# Varying a minibinder against a sigma-70 region 4 protein

The target was an RNA polymerase sigma-70 region 4 domain-containing protein from a Chloroflexota bacterium.

Target sequence: MSREDWLRACEQAYPKVYRSLIAMGAAPADAADALQDAWERALKQQTTVSRPDGWLFVVALRRWRTARWRNRLFVTLGDRSLGEVPPPGVDAVTLISELRRLPRRQREVIVARYIVGLSQHETADSLGIAVGTVAATSAQATKKLRERLDATD

Starting binder, 69 residues: MFKDAEEAIVLLIKIYFLPGYTDEEIESMIDKVKVEYDKSDPKDQKLLKKIIKIFKRFLKERREERRRR

Predicted complex (target, then binder):
Amino acid sequence: MSREDWLRACEQAYPKVYRSLIAMGAAPADAADALQDAWERALKQQTTVSRPDGWLFVVALRRWRTARWRNRLFVTLGDRSLGEVPPPGVDAVTLISELRRLPRRQREVIVARYIVGLSQHETADSLGIAVGTVAATSAQATKKLRERLDATD
Amino acid sequence: MFKDAEEAIVLLIKIYFLPGYTDEEIESMIDKVKVEYDKSDPKDQKLLKKIIKIFKRFLKERREERRRR
Repeated sequence: MSREDWLRACEQAYPKVYRSLIAMGAAPADAADALQDAWERALKQQTTVSRPDGWLFVVALRRWRTARWRNRLFVTLGDRSLGEVPPPGVDAVTLISELRRLPRRQREVIVARYIVGLSQHETADSLGIAVGTVAATSAQATKKLRERLDATD
Repeated sequence: MFKDAEEAIVLLIKIYFLPGYTDEEIESMIDKVKVEYDKSDPKDQKLLKKIIKIFKRFLKERREERRRR
């Protein structure tokens, strides 16, 4: 894949990577910032990888996590309202809430597989884990989502 | 069995986060889940009914948003 084709594929993946960060729990502005940072890295490093959308997702996810870590440090001094998000009584948030309550690795695999649209092999390569782990983690995640949906009214 | 209910959950994830699904495609997904509901044990029927309700609510909200704008 040429560098030009690779960059175009990254640009085309921008909306789904943005929505992937929303699914991971990013606020809209934070997702946009992290994704912009990832895009700027793509332009500067001239790196060519075989999975443009997977690369963009992982880099943006990392940038978002780094920003959250720094924000948590400053906010931790006075913030005891963690988990004070609005109760999940509001309809459209049921699935979103349950996704965001998954353990981080399960959530990453679900998002990579079904929102970014990576294969099991592409997910494994992008997240740096074994393919068998992707399959097992995906199954655990969907089972947990099922159990949580089953438990609701 | 789990595979069909898990497939329905995956479809919900996709329609929530991905643009490009038509109302007709979402209705087709609802019909597929209804077929699975009719074949399922009572405990799985409870879950599949919740999933159908979520799909229908999602579709209704999309239609209202478009008609209001």

All structures and outcomes here were computed rather than measured, and remain unverified predictions.

## 1. A5S

The prediction for A5S was weaker binding. In the binder's first helix, alanine had only grazed target R146. Serine hydrogen-bonded to it, but binder D44 lost its salt bridge to the same arginine, probably a poor exchange. The starting design remained the incumbent, the best so far.

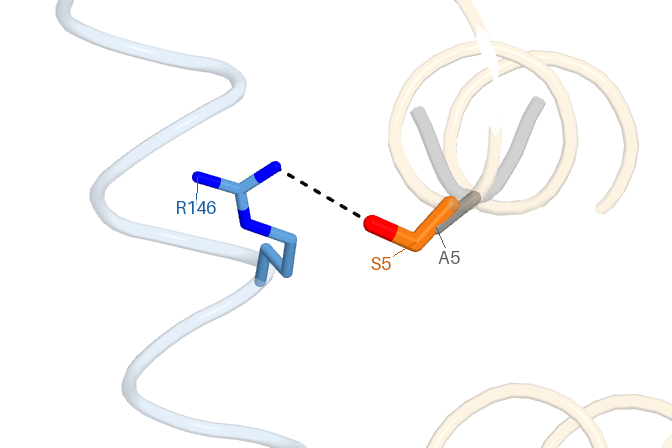
A5S beside target R146, with the old side chain gray, the new one orange and target residues blue. Here and below, any dashes link polar atoms that lie close in one sampled model; the discussion ignores those that don't recur across predictions.

## 2. F17Y

Under F17Y, predicted binding was about the same. This first-helix phenylalanine lay against target A23, L99 and I115. Tyrosine kept those contacts, reached target I96 and made a backbone hydrogen bond to target R19. The hydrophobic patch apparently accepted either ring, and F17 stayed.

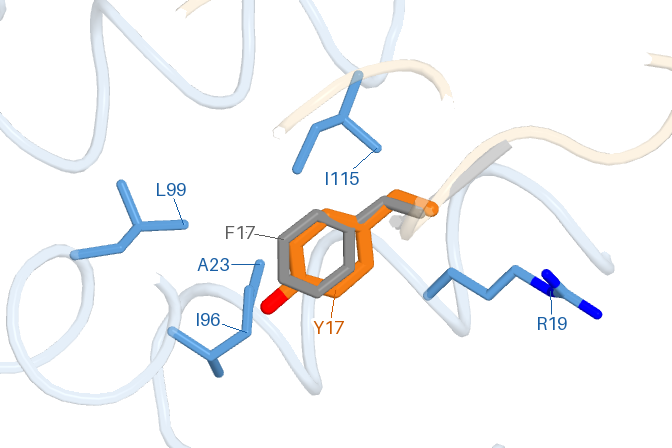
F17Y with target R19, A23, I96, L99 and I115.

## 3. R57I+E61D

Calculations indicated that R57I+E61D was roughly neutral toward complex formation. In the third helix, isoleucine gave up arginine's faint contact with target D91, while aspartate brushed target V93 where glutamate had made no lasting contact. Little seemed to be at stake, and neither mutation was kept.

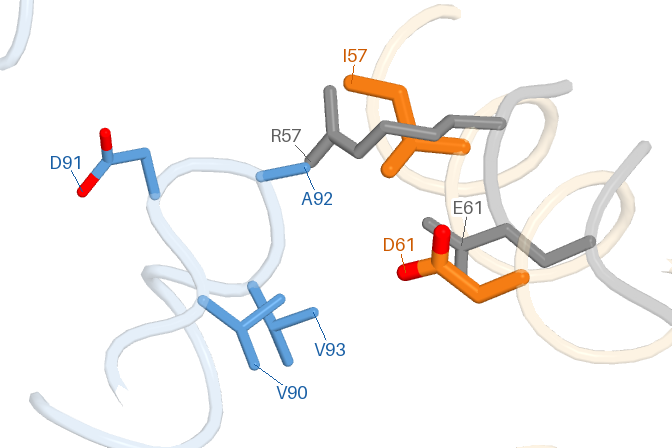
R57I+E61D near target D91 and V93.

## 4. I54M+K56E

I54M+K56E, in the third helix, favored binding in the model. Isoleucine had scarcely reached target L149, whereas the longer, flexible methionine rested against target D91. Position 56 stayed clear of the target. Binder E6 gained a hydrogen bond to the target's K143 backbone, and binder Y16 traded target I96 for D91. Methionine's reach may have helped, but the mutations were never separated. Both entered the incumbent.

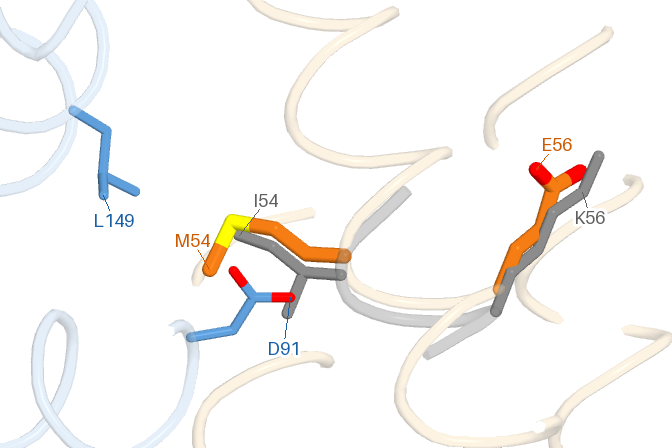
I54M+K56E with target D91 and L149.

## 5. E6M+R57K

For E6M+R57K, the computed call was that binding went down. First-helix E6 had touched target T142, K143 and R146, hydrogen-bonding to the K143 backbone; methionine retained only T142 and R146. The incumbent's R57 formed a salt bridge with target D91, whereas lysine merely skimmed target G89 and D91. Either polar loss could have mattered, and the pair was dropped.

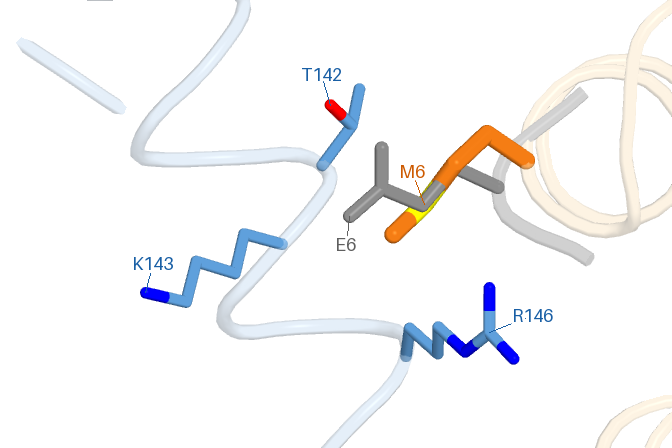
E6M with target T142, K143 and R146.

## 6. L18I+K50S

With L18I+K50S, interaction with the target was predicted to be disfavored. In the loop after the first helix, isoleucine loosened leucine's contact with target I115. Third-helix K50 had hydrogen-bonded to the backbone of target L149 and D150 and paired with target D153. Serine, short and uncharged, held none of these. Both changes plausibly hurt, and the incumbent stood.

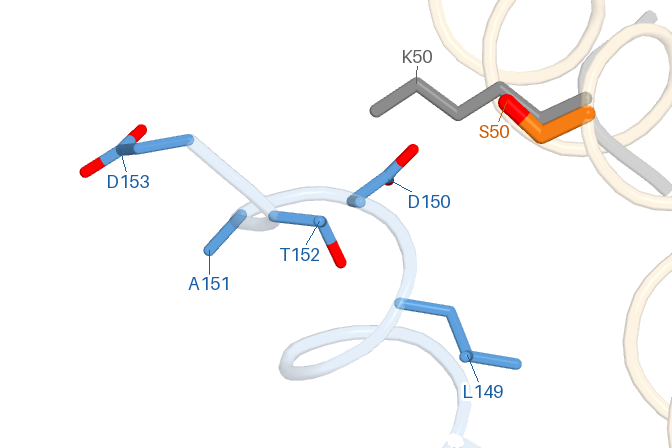
K50S beside target L149, D150 and D153.

## 7. Y16L+E65R

The calculations indicated that Y16L+E65R disfavored complex formation. First-helix Y16 had covered target D91, A92 and L95; the smaller leucine missed D91. Late in the third helix, arginine reached target P86 where glutamate had no stable contact, while binder E6 lost its backbone hydrogen bond to target K143. The losses may have outweighed the gain, and neither mutation was retained.

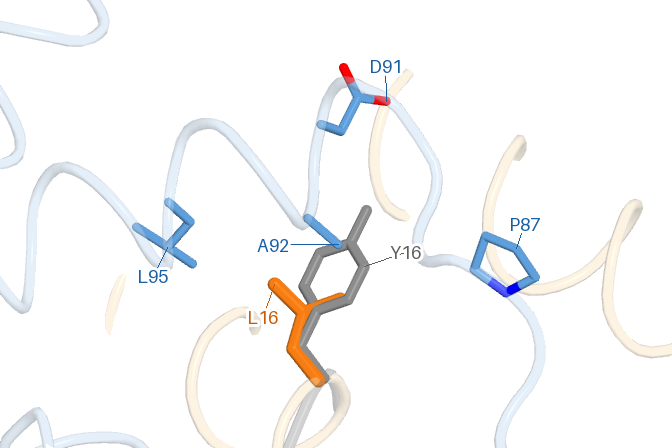
Y16L with target D91, A92 and L95.

## 8. F17L

F17L, within the binding region, strongly disfavored predicted binding. Phenylalanine had nestled among target A23, I96, L99 and I115. With leucine, the complex could not be placed reliably, so there were no new contacts to interpret. A smaller side chain may have covered the patch less securely in this background. F17 remained.

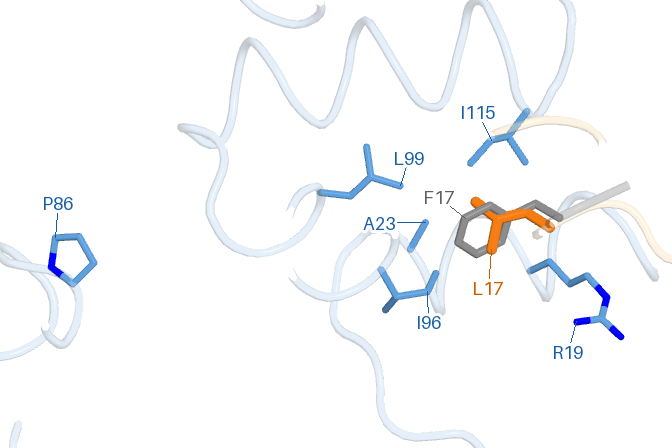
F17L with target A23, I96, L99 and I115.

## 9. E65W

The prediction for E65W was stronger binding. Where glutamate had made no lasting contact, tryptophan lay along the target's E84, V85 and P86 loop. Its broad ring probably suited the nonpolar valine and proline, enough to offset losing binder E6's hydrogen bond to the target's K143 backbone. This variant became the incumbent.

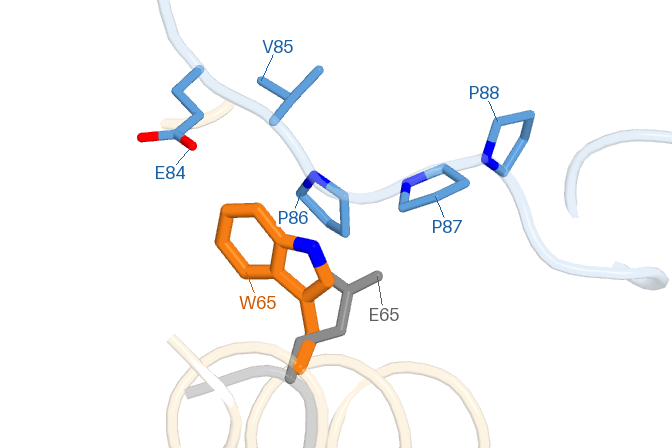
E65W beside target E84, V85, P86 and P87.

## 10. A5P+K14P

Under A5P+K14P, modelled interaction with the target was favored. In the first helix, P5 gave up alanine's marginal contact with target R146, and P14 touched target Y114 as lysine had. Binder E6 gained a salt bridge to R146, and binder L12 and P19 met target L95 and V85, respectively, although contacts with target K143 and D150 disappeared.

Proline restricts the backbone and often disrupts helices, but here it may have adjusted the helix usefully. Neither mutation was tested alone, and both were carried forward.

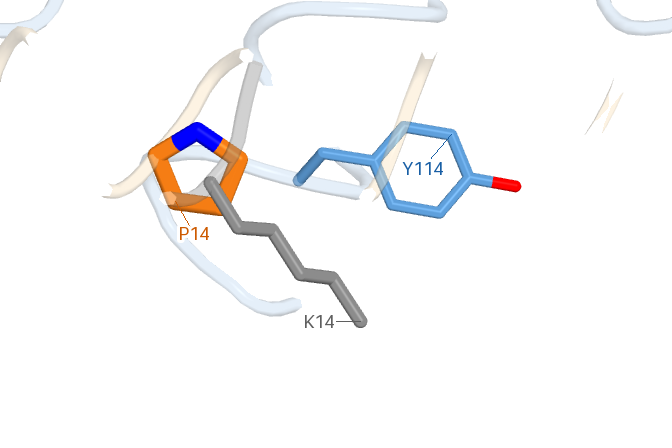
K14P beside target Y114.

## 11. L47I

Calculations indicated that L47I strongly disfavored complex formation. Both residues touched target R146 from the third helix, although binder F58 lost target P86. These contacts hardly explained so large a drop. Isoleucine branches close to the backbone, which might have disturbed the helix's seating. L47 stayed.

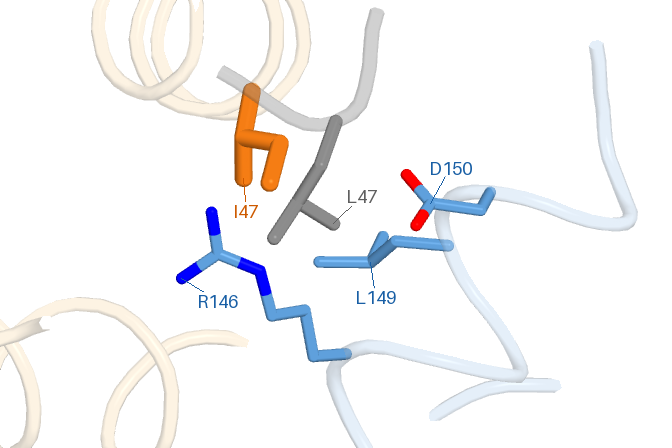
L47I with target R146, L149 and D150.

## 12. I15V+Y16L

I15V+Y16L, in the first helix, disfavored binding in the model. Position 15 had no stable target contact either way, and leucine touched target A92 and L95 as tyrosine had. Binder K50 gained contact with target L149, but binder F17 lost its backbone hydrogen bond to target R19, hinting at a shifted helix end. The incumbent was unchanged.

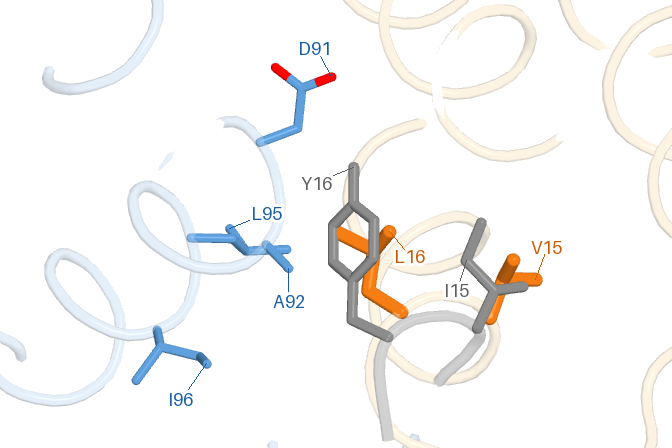
I15V+Y16L near target A92 and L95.

## 13. Y16L+L18V

For Y16L+L18V, the computed call was that binding fell sharply. L16 still met target A92 and L95, and V18 still met target I115. Farther away, binder F58 and R62 both lost target P86. Shrinking two nearby side chains may have changed how the whole binder sat. Neither mutation was kept.

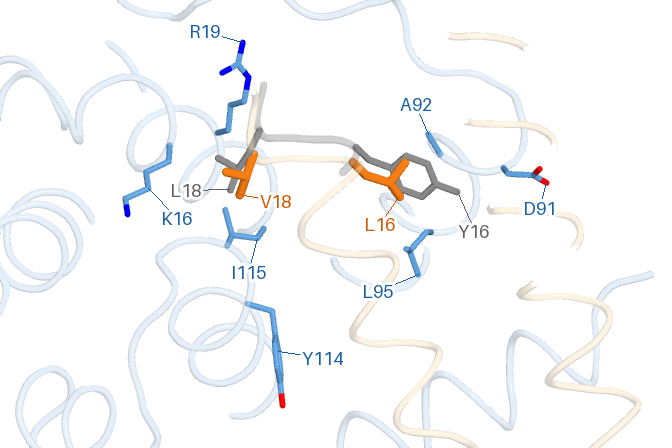
Y16L+L18V with target A92, L95 and I115.

## 14. F17L+R63K

With F17L+R63K, predicted interaction was largely unaffected. The incumbent's F17 spanned target I22, A23, L77, I96, L99 and I115; leucine kept only I96 and the backbone hydrogen bond to target R19. Third-helix position 63 stayed off the target. Binder I9, V10 and I13 gained target L95, I110 and L99, respectively, perhaps compensating. The incumbent stayed.

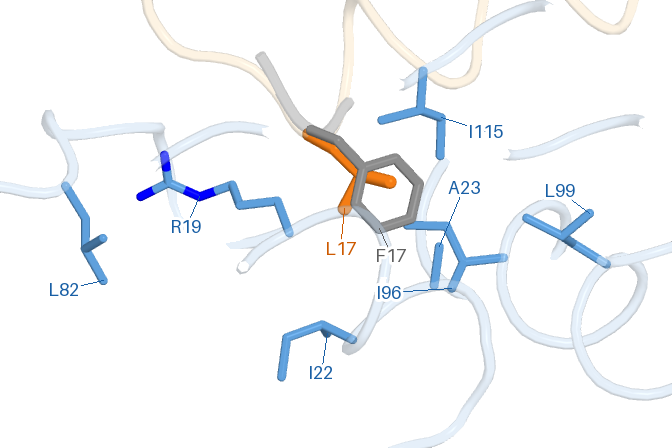
F17L with target R19, I22, A23, I96, L99 and I115.

## 15. F17L+E36A

The calculations indicated that F17L+E36A strongly disfavored complex formation. Leucine touched target I22, A23 and I96, but lost L77, L99, I115 and the R19 hydrogen bond. Second-helix position 36 had no lasting target contact either way. Binder I9, V10 and I13 made the same gains as in variant 14, so those could not explain the difference. Leucine seemed an unreliable substitute, though E36A could also have contributed. Both were discarded.

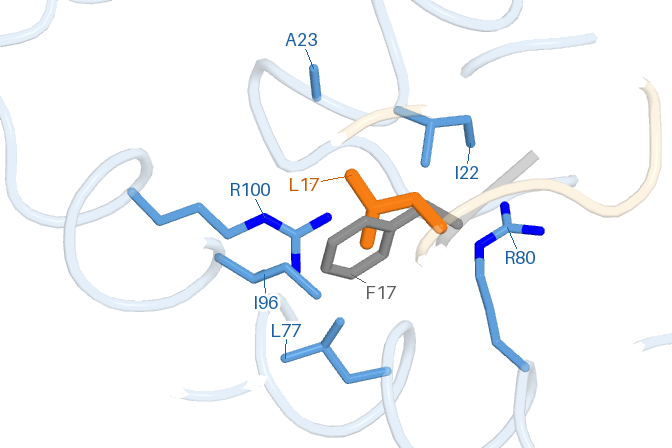
F17L near target I22, A23, L77 and I96, with the old binder laid onto the new pose.

## 16. L11V+L47I

L11V+L47I strongly disfavored predicted binding. First-helix V11 reached target Y114, which leucine had not, and I47 added target L149 to R146. Binder P19 lost target R19. Again the contacts explained little, but L47I had been costly alone, making it the likelier cause. The incumbent stood.

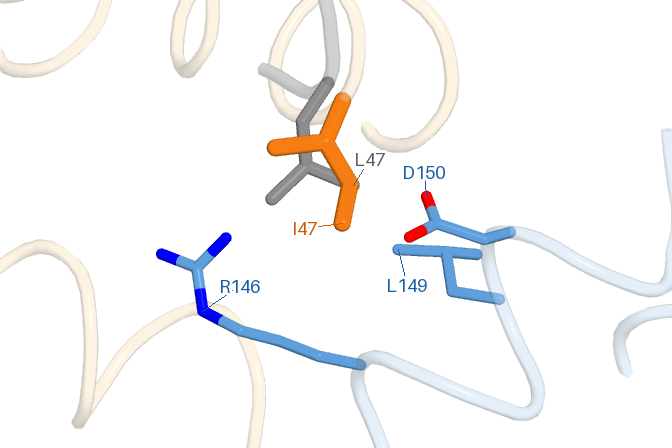
L47I near target R146, L149 and D150, with the old binder laid onto the new pose.

## 17. L18V

The prediction for L18V was weaker binding. Valine preserved the loop's contact with target I115, but binder L12 lost target L95. Every variant with isoleucine or valine here had fared worse, suggesting that branching near the backbone suited this loop poorly. The milder drop than in variant 13 also implicated Y16L there. L18 was retained.

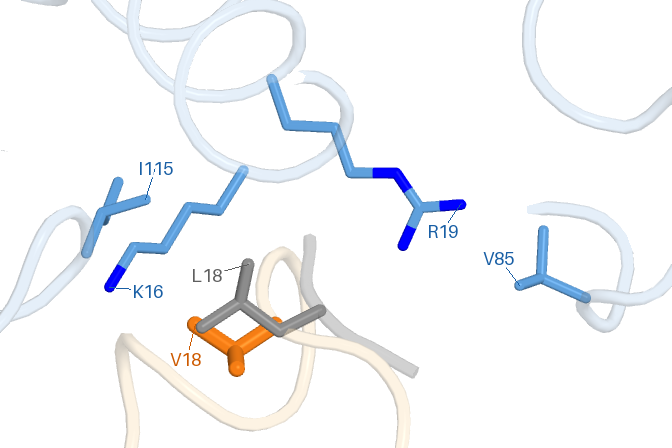
L18V with target K16, R19, V85 and I115.

## 18. F17K+R57L

Under F17K+R57L, modelled interaction was strongly disfavored. No dependable arrangement of the complex emerged. Lysine put a charge where phenylalanine had met the target's hydrophobic patch, and leucine could not reproduce R57's salt bridge with target D91. Either might have been damaging, and neither was kept.

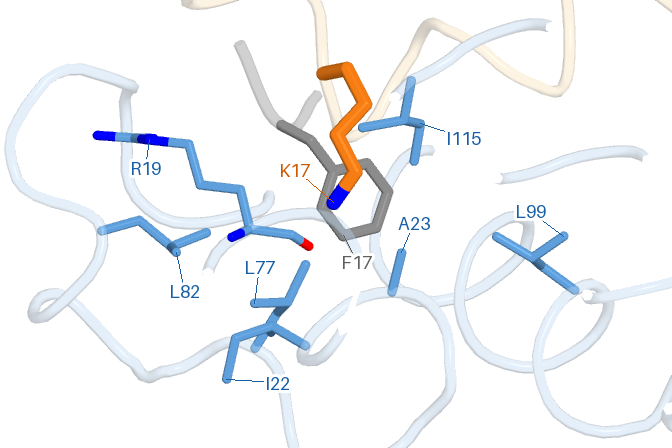
F17K near target I22, A23, L77, L99 and I115, with the variant laid onto the earlier design's pose.

## The resulting design

The best design was variant 10, carrying A5P+K14P+I54M+K56E+E65W. It was predicted to bind far better than the start, with a confidently modelled interface.

Final binder: MFKDPEEAIVLLIPIYFLPGYTDEEIESMIDKVKVEYDKSDPKDQKLLKKIIKMFERFLKERREWRRRR

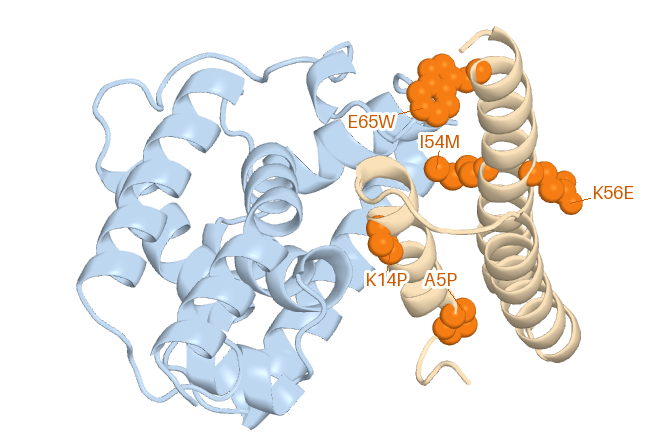
The whole final complex, with the target pale blue, the binder pale orange and side chains differing from the start as orange spheres.

## What this target wants from a binder

The predictions favored a hydrophobic first-helix face, with binder I9, V10, L12 and I13 against target L95, Y114, I115, L145 and L149. They favored an aromatic ring at binder 17 for the patch around target A23 and L99, and tyrosine at 16. Leucine was preferred at binder 18 and 47, and tryptophan at 65 against the target's E84 to P87 loop. M54, E56, P5 and P14 were supported only as pairs.

The favored design also matched charges: binder E6 and D44 with target R146, K50 with target D153, and R57 with target D91. The predictions argued against disrupting those pairs, shrinking binder 16, placing leucine or a charge at 17, or branching near the backbone at 18 or 47.